The target was the antitoxin VbhA domain-containing protein from Mycobacterium.

Target sequence: MDSELTAMWAYVDARSRRLSLADRLAVRNAIASSVLEGSRPDAVSIDLLVEFACGAITIEQYRARVLADVRPRREINEHSRPN

Starting nanobody, numbered sequentially rather than by an antibody scheme: QLQLVESGGGLVQAGGSLRLSCTASGRVSVMGWFRQGPGKEREFVALIDWSEQFTYYADSVKGRFTISRDNAKNTLYLQMNSLKSEDTAVYYCAASQKRRGGGGNHVYWGKGTRVTVSS

Here is the predicted structure of the unmutated complex.
């Protein structure tokens, strides 16, 4: 059993509860896409994504805070859009 | 190249049920369902890992939809009960395989199966 993914989704649900419908869907889509790509987003990554999705931080601030993490990780990008 | 083929879509009255299937042409790790309603962006519906124990659902479908998989058949299922008009969408199967040489997973998409829920 992957208890890390279970805890991750519970955290996503908690942090996304008060977002607008559009922002909550965007966060959930991005997290689902990351899981498909083989990632295991942690609480810090989820917090940053929620802040970016609701406009609390800019894309540049988001990128800077992700890069401050010493662990290598993929850019969290929900743009698997067909455009 | 991995191929995903969905089936089981159709026209159903509200309150009814449908079961969607998706067969992968090879081994996959994570599988899931996404859907795109008229004039809407694609949205997450459900995910399941290879162990069948690790399932996640969008809030809008919890308690009504059940995702499952048969690893011997490389087949993913979505049992949809208590269907509502807002469930009308094209349903896409997604699956991932680990990349050789690193870099995460390859993600593959089916062409979709249409579900129409009439009132």
């Amino acid at each position: 059993m992957d208890s890390e993914l279970t805890a991750m989704w519970a955290y996503v649900d908690a942090r996304s509860r008060r977002l607008s419908l559009a922002d909550r869907l965007a966060v959930r889509n991005a997290i689902a896409s990351s899981v498909l790509e083989g990632s295991r987003p942690d609480a810090v990554s989820i917090d940053l994504l929620v802040e970016f999705a609701c406009g609390a931080i800019t894309i540049e601030q988001y990128r800077a805070r992700v890069l401050a993490d010493v662990r290598p990780r993929r850019e969290i990008n929900e743009h698997s859009r067909p455009n | 190249q991995l191929q995903l083929v969905e089936s089981g879509g159709g026209l159903v009255q509200a309150g009814g049920s449908l079961r969607l299937s998706c067969t992968a042409s090879g081994r996959v790790s994570v599988m899931g369902w996404f859907r795109q309603g008229p004039g809407k962006e694609r949205e997450f519906v459900a995910l399941i890992d290879w162990s069948e124990q690790f399932t996640y659902y969008a809030d809008s479908v919890k308690g009504r939809f059940t995702i499952s998989r048969d690893n011997a058949k490389n087949t993913l299922y979505l049992q949809m009960n208590s269907l509502k008009s807002e469930d009308t969408a094209v349903y896409y199967c997604a699956a991932s395989q680990k990349r050789r040489g690193g870099g995460g997973n390859h993600v593959y998409w089916g062409k979709g199966t249409r579900v129409t829920v009439s009132s």

All structures and binding effects described here were computed, not measured.

## Variant 1: V107L

The binder's Val107 rested against the target's Leu36 and Glu37. Consider V107L, which was predicted to worsen binding severely. The variant could not be placed on the target with confidence, so there were no new contacts to interpret. Leucine is only one carbon larger but branches farther from the backbone, which suggested a tight fit around valine. The starting design remained the baseline.

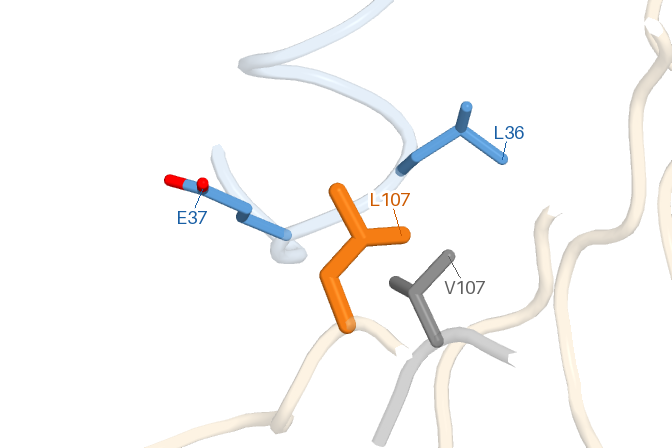
V107L is shown with the old side chain in gray, the new one in orange, and target residues Leu36 and Glu37 in blue. Here and below, any dashes link polar atoms that lie close in one sampled model; some don't hold up in repeat predictions, and the text doesn't count them.

## Variant 2: G103S

G103S added a small polar side chain at the binder's Gly103, which had only grazed the target's Arg74. As I read the prediction, it was a non-event for binding. Ser103 brushed the target's Arg73 instead, probably trading one marginal contact for another, and the swap was not kept.

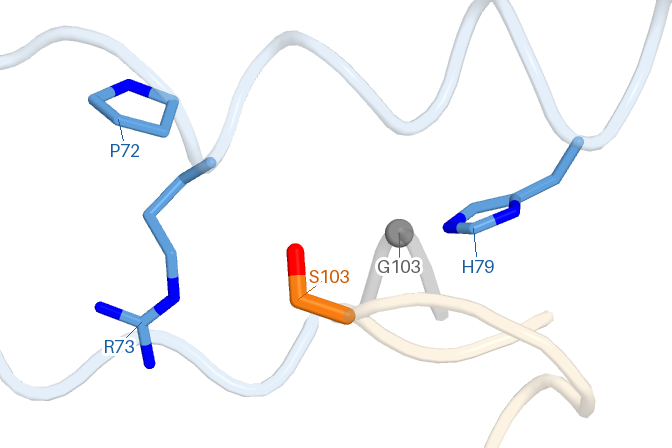
G103S is shown near target Pro72, Arg73 and His79, with the old binder laid onto the new pose.

## Variant 3: Y56F

Y56F removed the hydroxyl from the binder's Tyr56, which lay against the target's Trp9. Our model estimated that binding hardly changed. Phe56 kept Trp9 and also reached the target's Leu5, while the binder's Phe54 lost touch with target Thr6. The ring shared by both residues seemed sufficient in this setting. Tyrosine stayed in the baseline.

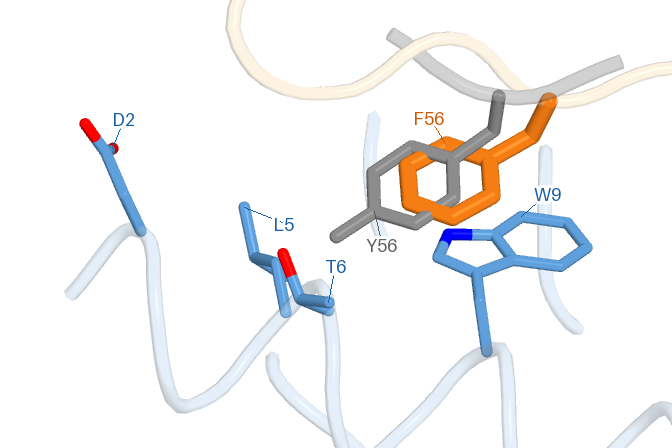
Y56F is shown with target Asp2, Leu5, Thr6 and Trp9.

## Variant 4: L47I

The binder's Leu47 touched Ala32, Val35 and Leu36 on a target helix, and L47I moved its branch point. Here was the upshot: the variant was predicted to bind about as well as the baseline. Ile47 kept Val35 and Leu36 but lost Ala32, and the binder's Glu43 and Phe54 parted from target Leu25 and Thr6, respectively. Preserving size and hydrophobicity was apparently enough, though the swap was not adopted.

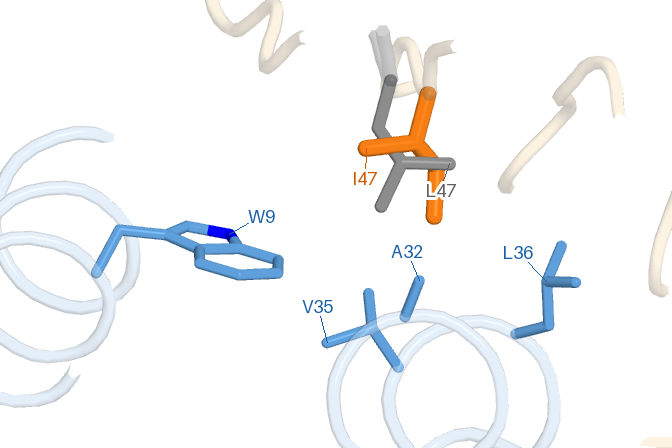
L47I is shown with target Trp9, Ala32, Val35 and Leu36.

## Variant 5: G103Y

The binder's Gly103, with its faint contact to target Arg74, next received an aromatic ring. Consider G103Y, which left predicted binding much as it was. Tyr103 found no lasting partner, and the binder's Phe54 exchanged target Leu5 for Met1. The ring presumably offered little without a surface to settle on, and glycine stayed.

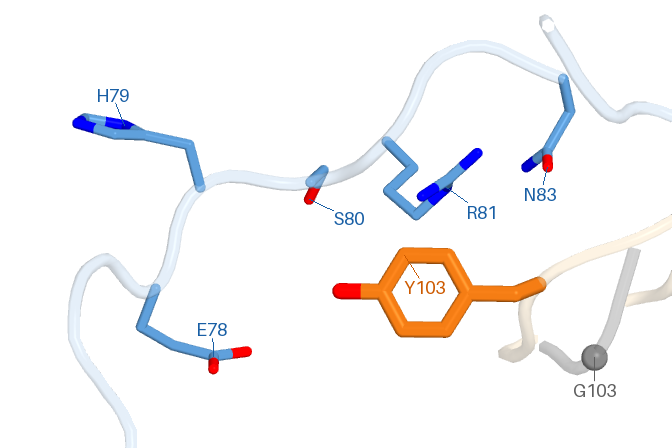
G103Y is shown near target Glu78, His79, Ser80, Arg81 and Asn83, with the old binder laid onto the new pose.

## Variant 6: S96G

The binder's Ser96 pressed against the target's Leu36 and hydrogen-bonded to its backbone. S96G removed that side chain. The way I read the calculation, this was a gain for binding. Gly96 hardly reached Leu36, but the binder's Trp109 now packed against it. The vacated space may have let the leucine settle among hydrophobic neighbors, more than repaying the lost hydrogen bond. This variant became the baseline.

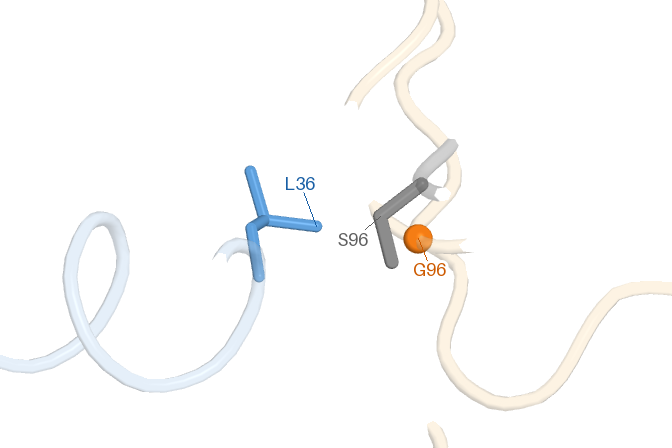
S96G is shown with target Leu36.

## Variant 7: G103P

In the new baseline, the binder's Gly103 had no stable target contact, and G103P restricted its backbone. Our model estimated essentially no change in binding. Pro103 was equally unengaged and was not kept. With serine, tyrosine and proline all tolerated, this position probably contributed little to the interface.

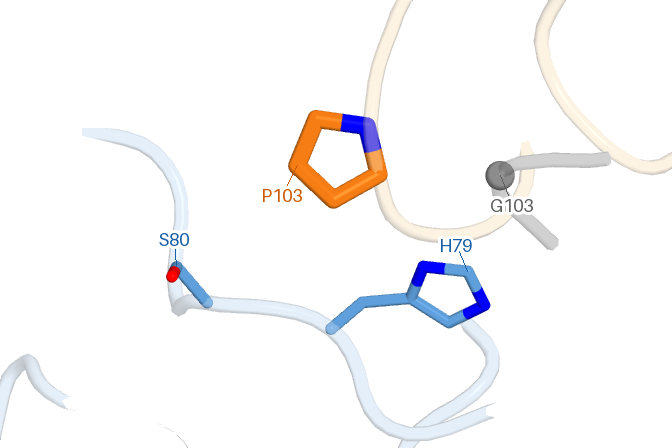
G103P is shown near target His79 and Ser80.

## Variant 8: N105W

The binder's Asn105 hydrogen-bonded to the backbone of target Leu36, lay against target Glu37, and shared a backbone-to-backbone hydrogen bond with it. N105W substituted a bulky indole. The verdict was that this variant was expected to bind far worse. No reliable bound arrangement emerged. Tryptophan may have been too large for a place where the two backbones met, and it was discarded.

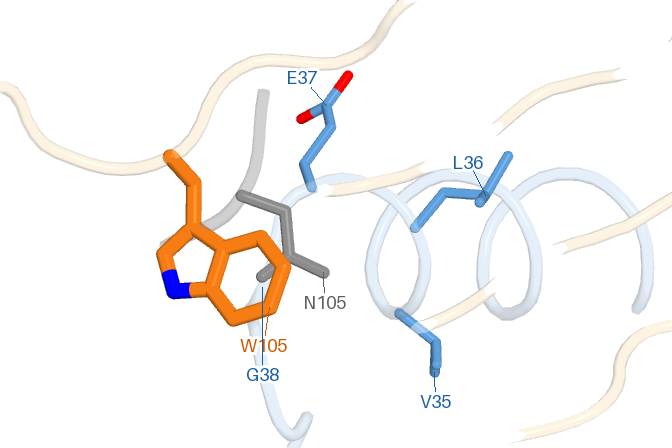
N105W is shown with target Val35, Leu36, Glu37 and Gly38.

## Variant 9: N105R

The same asparagine, bonded to the target backbone at Leu36 and Glu37, was then exchanged for a long, positive residue. Consider N105R, which was predicted to weaken binding. Arg105 kept the backbone bond to Glu37, touched target Glu37 and Gly38, and bonded to the backbone of Val35 instead of Leu36. Meanwhile, the binder's Ala94 and Trp109 both lost Leu36. Looser packing around that leucine was the likely cost, and Asn105 stayed.

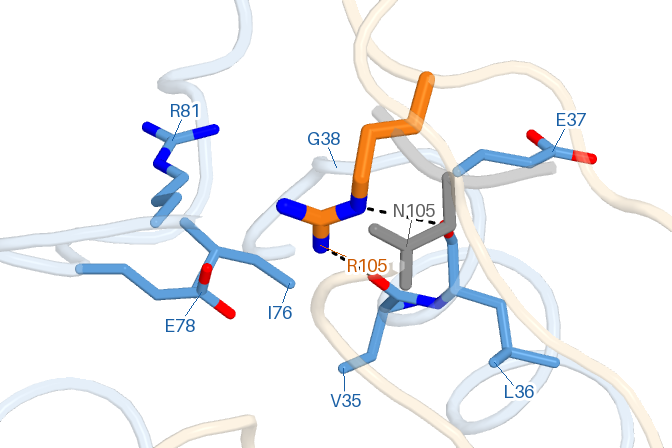
N105R is shown with target Val35 through Gly38, Ile76, Glu78 and Arg81.

## Variant 10: V30Y

V30Y enlarged the binder's Val30, another neighbor of the target's Leu36. As I saw the prediction, it was a loss for binding. Tyr30 hydrogen-bonded to target Asp2 and Arg40 and packed against Leu5 and Val35, but it no longer held Leu36, nor did the binder's Ala94 and Trp109. The new contacts apparently could not compensate for those lost around the leucine. The baseline was unchanged.

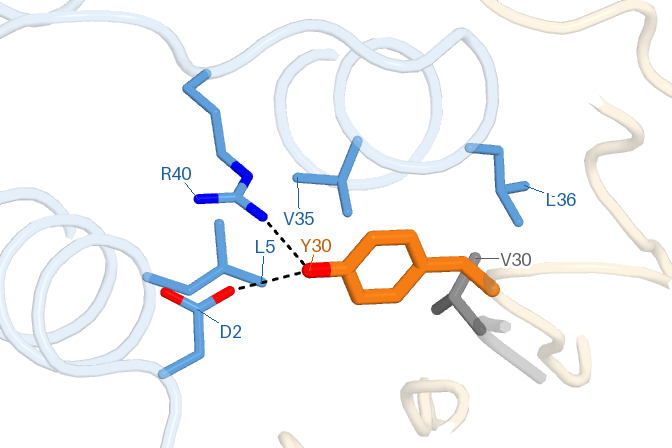
V30Y is shown with target Asp2, Leu5, Val35, Leu36 and Arg40.

## Variant 11: Q53G

Q53G removed the side chain of the binder's Gln53, which had just skimmed the target's Met1. Our model estimated that this boosted binding. Gly53 made no persistent contact itself, but its neighbor Glu52 now lay against target Asp2. Losing the glutamine may have let the loop sit more comfortably, although the contacts gave no clear explanation. Q53G joined S96G in the baseline.

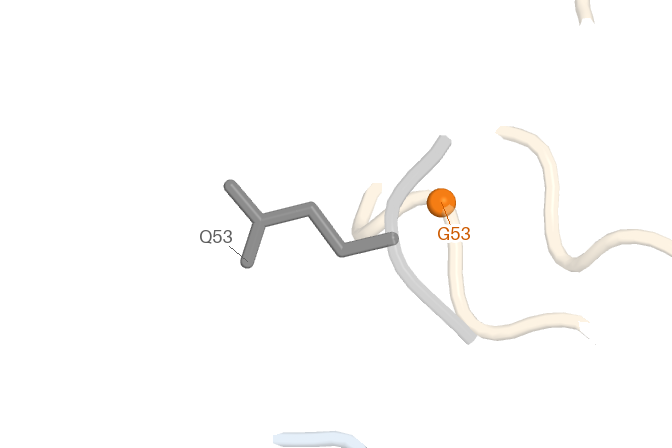
Q53G is shown with the old binder laid onto the new pose and no target residue close enough to draw.

## Variant 12: G96V

G96V placed a branched hydrophobic side chain at the binder's Gly96, which only lightly touched target Leu36. Here was the result: predicted binding was much worse, and the variant had no trustworthy docked structure. Since glycine had also outperformed serine, the simplest inference was that Leu36 needed this space left open. Gly96 was retained.

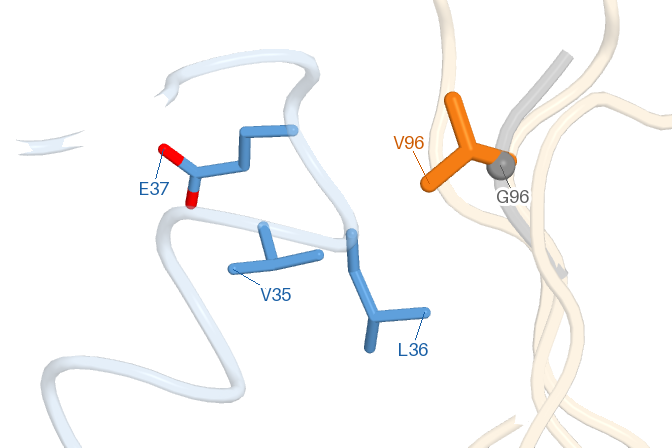
G96V is shown with target Val35, Leu36 and Glu37, with the variant laid onto the earlier design's pose.

## Variant 13: D49N

The binder's Asp49 sat near another negative charge, the target's Asp2. Consider the neutralizing swap D49N, which left computed binding about the same. Asn49 grazed target Leu5, and the binder's Glu52 picked up target Met1. Either the repulsion was mild or its relief was offset by losing something the aspartate provided. The swap was not carried forward.

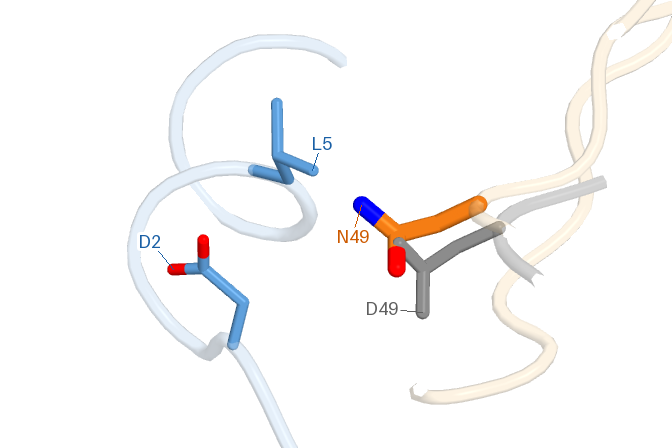
D49N is shown with target Asp2 and Leu5.

## Variant 14: A94E

The binder's Ala94 presented a methyl group to the target's Leu36, and A94E made that side chain longer and acidic. By my reading of the prediction, this was a large loss for binding. Glu94 still touched Leu36, but the binder's Leu47 and Trp109 no longer did. Glutamate probably crowded the pocket and put a charge where water could not easily stabilize it. Alanine stayed.

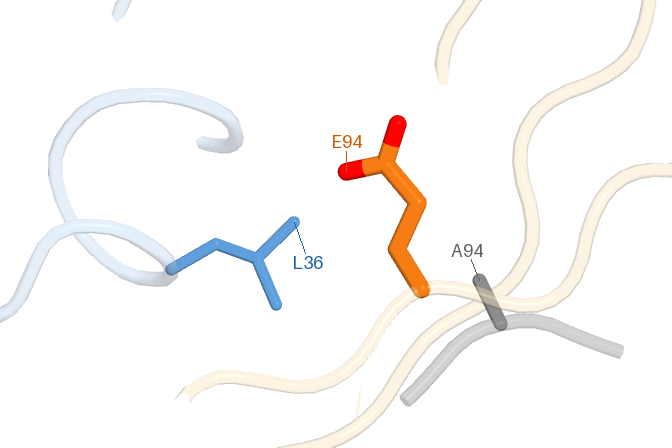
A94E is shown with target Leu36.

## Variant 15: G53P

G53P stiffened the binder at Gly53, which had no regular partner on the target. Our model estimated that binding stayed about level. Pro53 also lacked a partner, although the binder's Asp49 was no longer close to target Asp2. Because rigid proline did as well as glycine, the earlier gain likely came from removing glutamine rather than adding flexibility. The baseline kept Gly53.

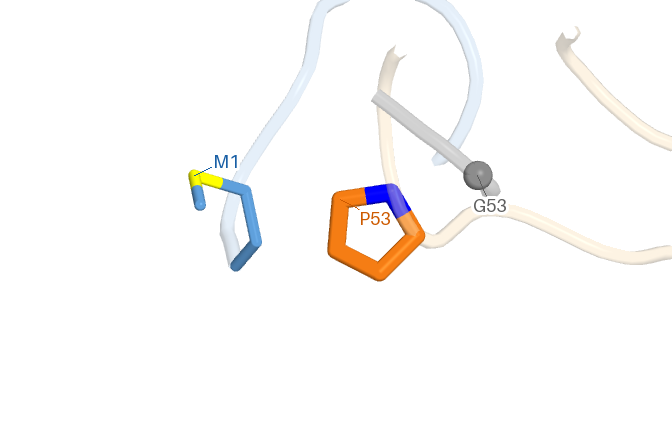
G53P is shown near target Met1.

## Variant 16: E52S

The binder's Glu52 lay against the target's Asp2, and E52S made it short and neutral. So here was the deal with this variant: it was predicted to bind better. Ser52 only brushed target Met1 and Asp2. Elsewhere, the binder's Leu47 lost target Leu36, and its Asp59 lost a salt bridge to target Arg28. Those losses did not explain a gain, but removing a negative charge beside Asp2 plausibly did. E52S entered the baseline.

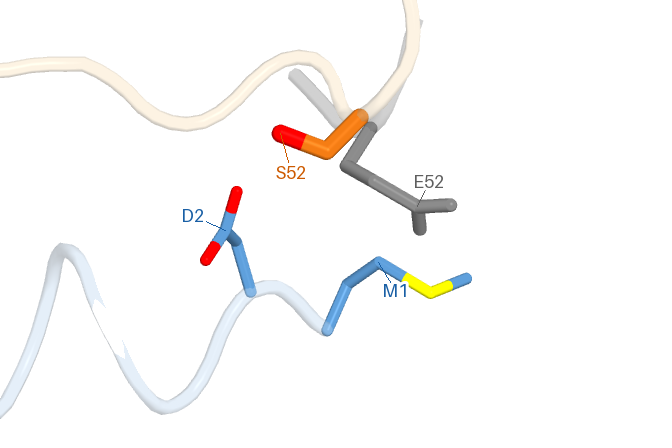
E52S is shown with target Met1 and Asp2.

## Variant 17: L47F

The binder's Leu47 now rested on the target's Ala32 and Val35. Consider L47F, which lowered predicted binding. Phe47 kept Val35 and reached target Leu5 and Trp9, but gave up Ala32. Isoleucine had lost Ala32 without penalty, so the ring's bulk or shape was the likelier problem. Leucine was retained.

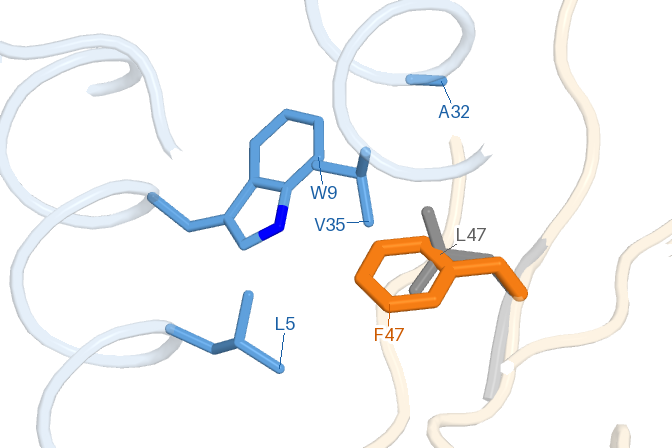
L47F is shown with target Leu5, Trp9, Ala32 and Val35.

## What the predictions favored

The best design overall carried S96G/Q53G/E52S. Its complex was modelled with confidence, and it was predicted to bind far better than the starting nanobody.

Final sequence: QLQLVESGGGLVQAGGSLRLSCTASGRVSVMGWFRQGPGKEREFVALIDWSSGFTYYADSVKGRFTISRDNAKNTLYLQMNSLKSEDTAVYYCAAGQKRRGGGGNHVYWGKGTRVTVSS

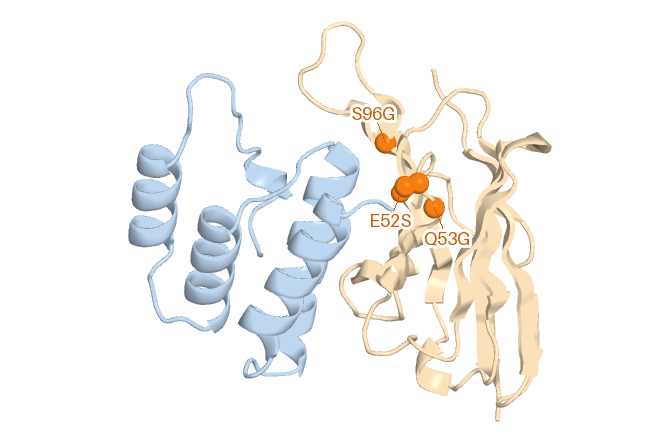
The final complex is shown with the target in pale blue, the binder in pale orange, and side chains that differ from the start as orange spheres.

Above all, the predictions favored a close-fitting hydrophobic pocket for the target's Leu36, formed by the binder's Val30, Phe34, Ala94, Val107 and Trp109. They preferred compact valines at 30 and 107, a small uncharged residue at 94, and no side chain at 96. Beside the pocket, the small polar Asn105 held the target backbone at Leu36 and Glu37, while position 47 suited a medium aliphatic residue against target Val35.

Aromatic binder residues extended the modelled interface: Phe44 met target Asn29 and Ala32, Phe54 met Leu5, Thr6 and Trp9, and Tyr56 met Trp9 while hydrogen-bonding to Asp13 and Arg28. Of these, only Tyr56 was varied, and phenylalanine served equally well in the starting design. The binder's Asp49 and Asp59 formed salt bridges to target Arg40 and Arg24, respectively, though neither bridge was shown to be necessary. Near the target's N-terminus, the predictions favored compact, neutral residues at binder positions 52 and 53.

The predictions argued against glutamate at binder position 52 or 94, an aromatic ring at 47, and added bulk at 30, 96, 105 or 107. Extra contacts elsewhere did not pay when they came at the expense of the fit around the target's Leu36.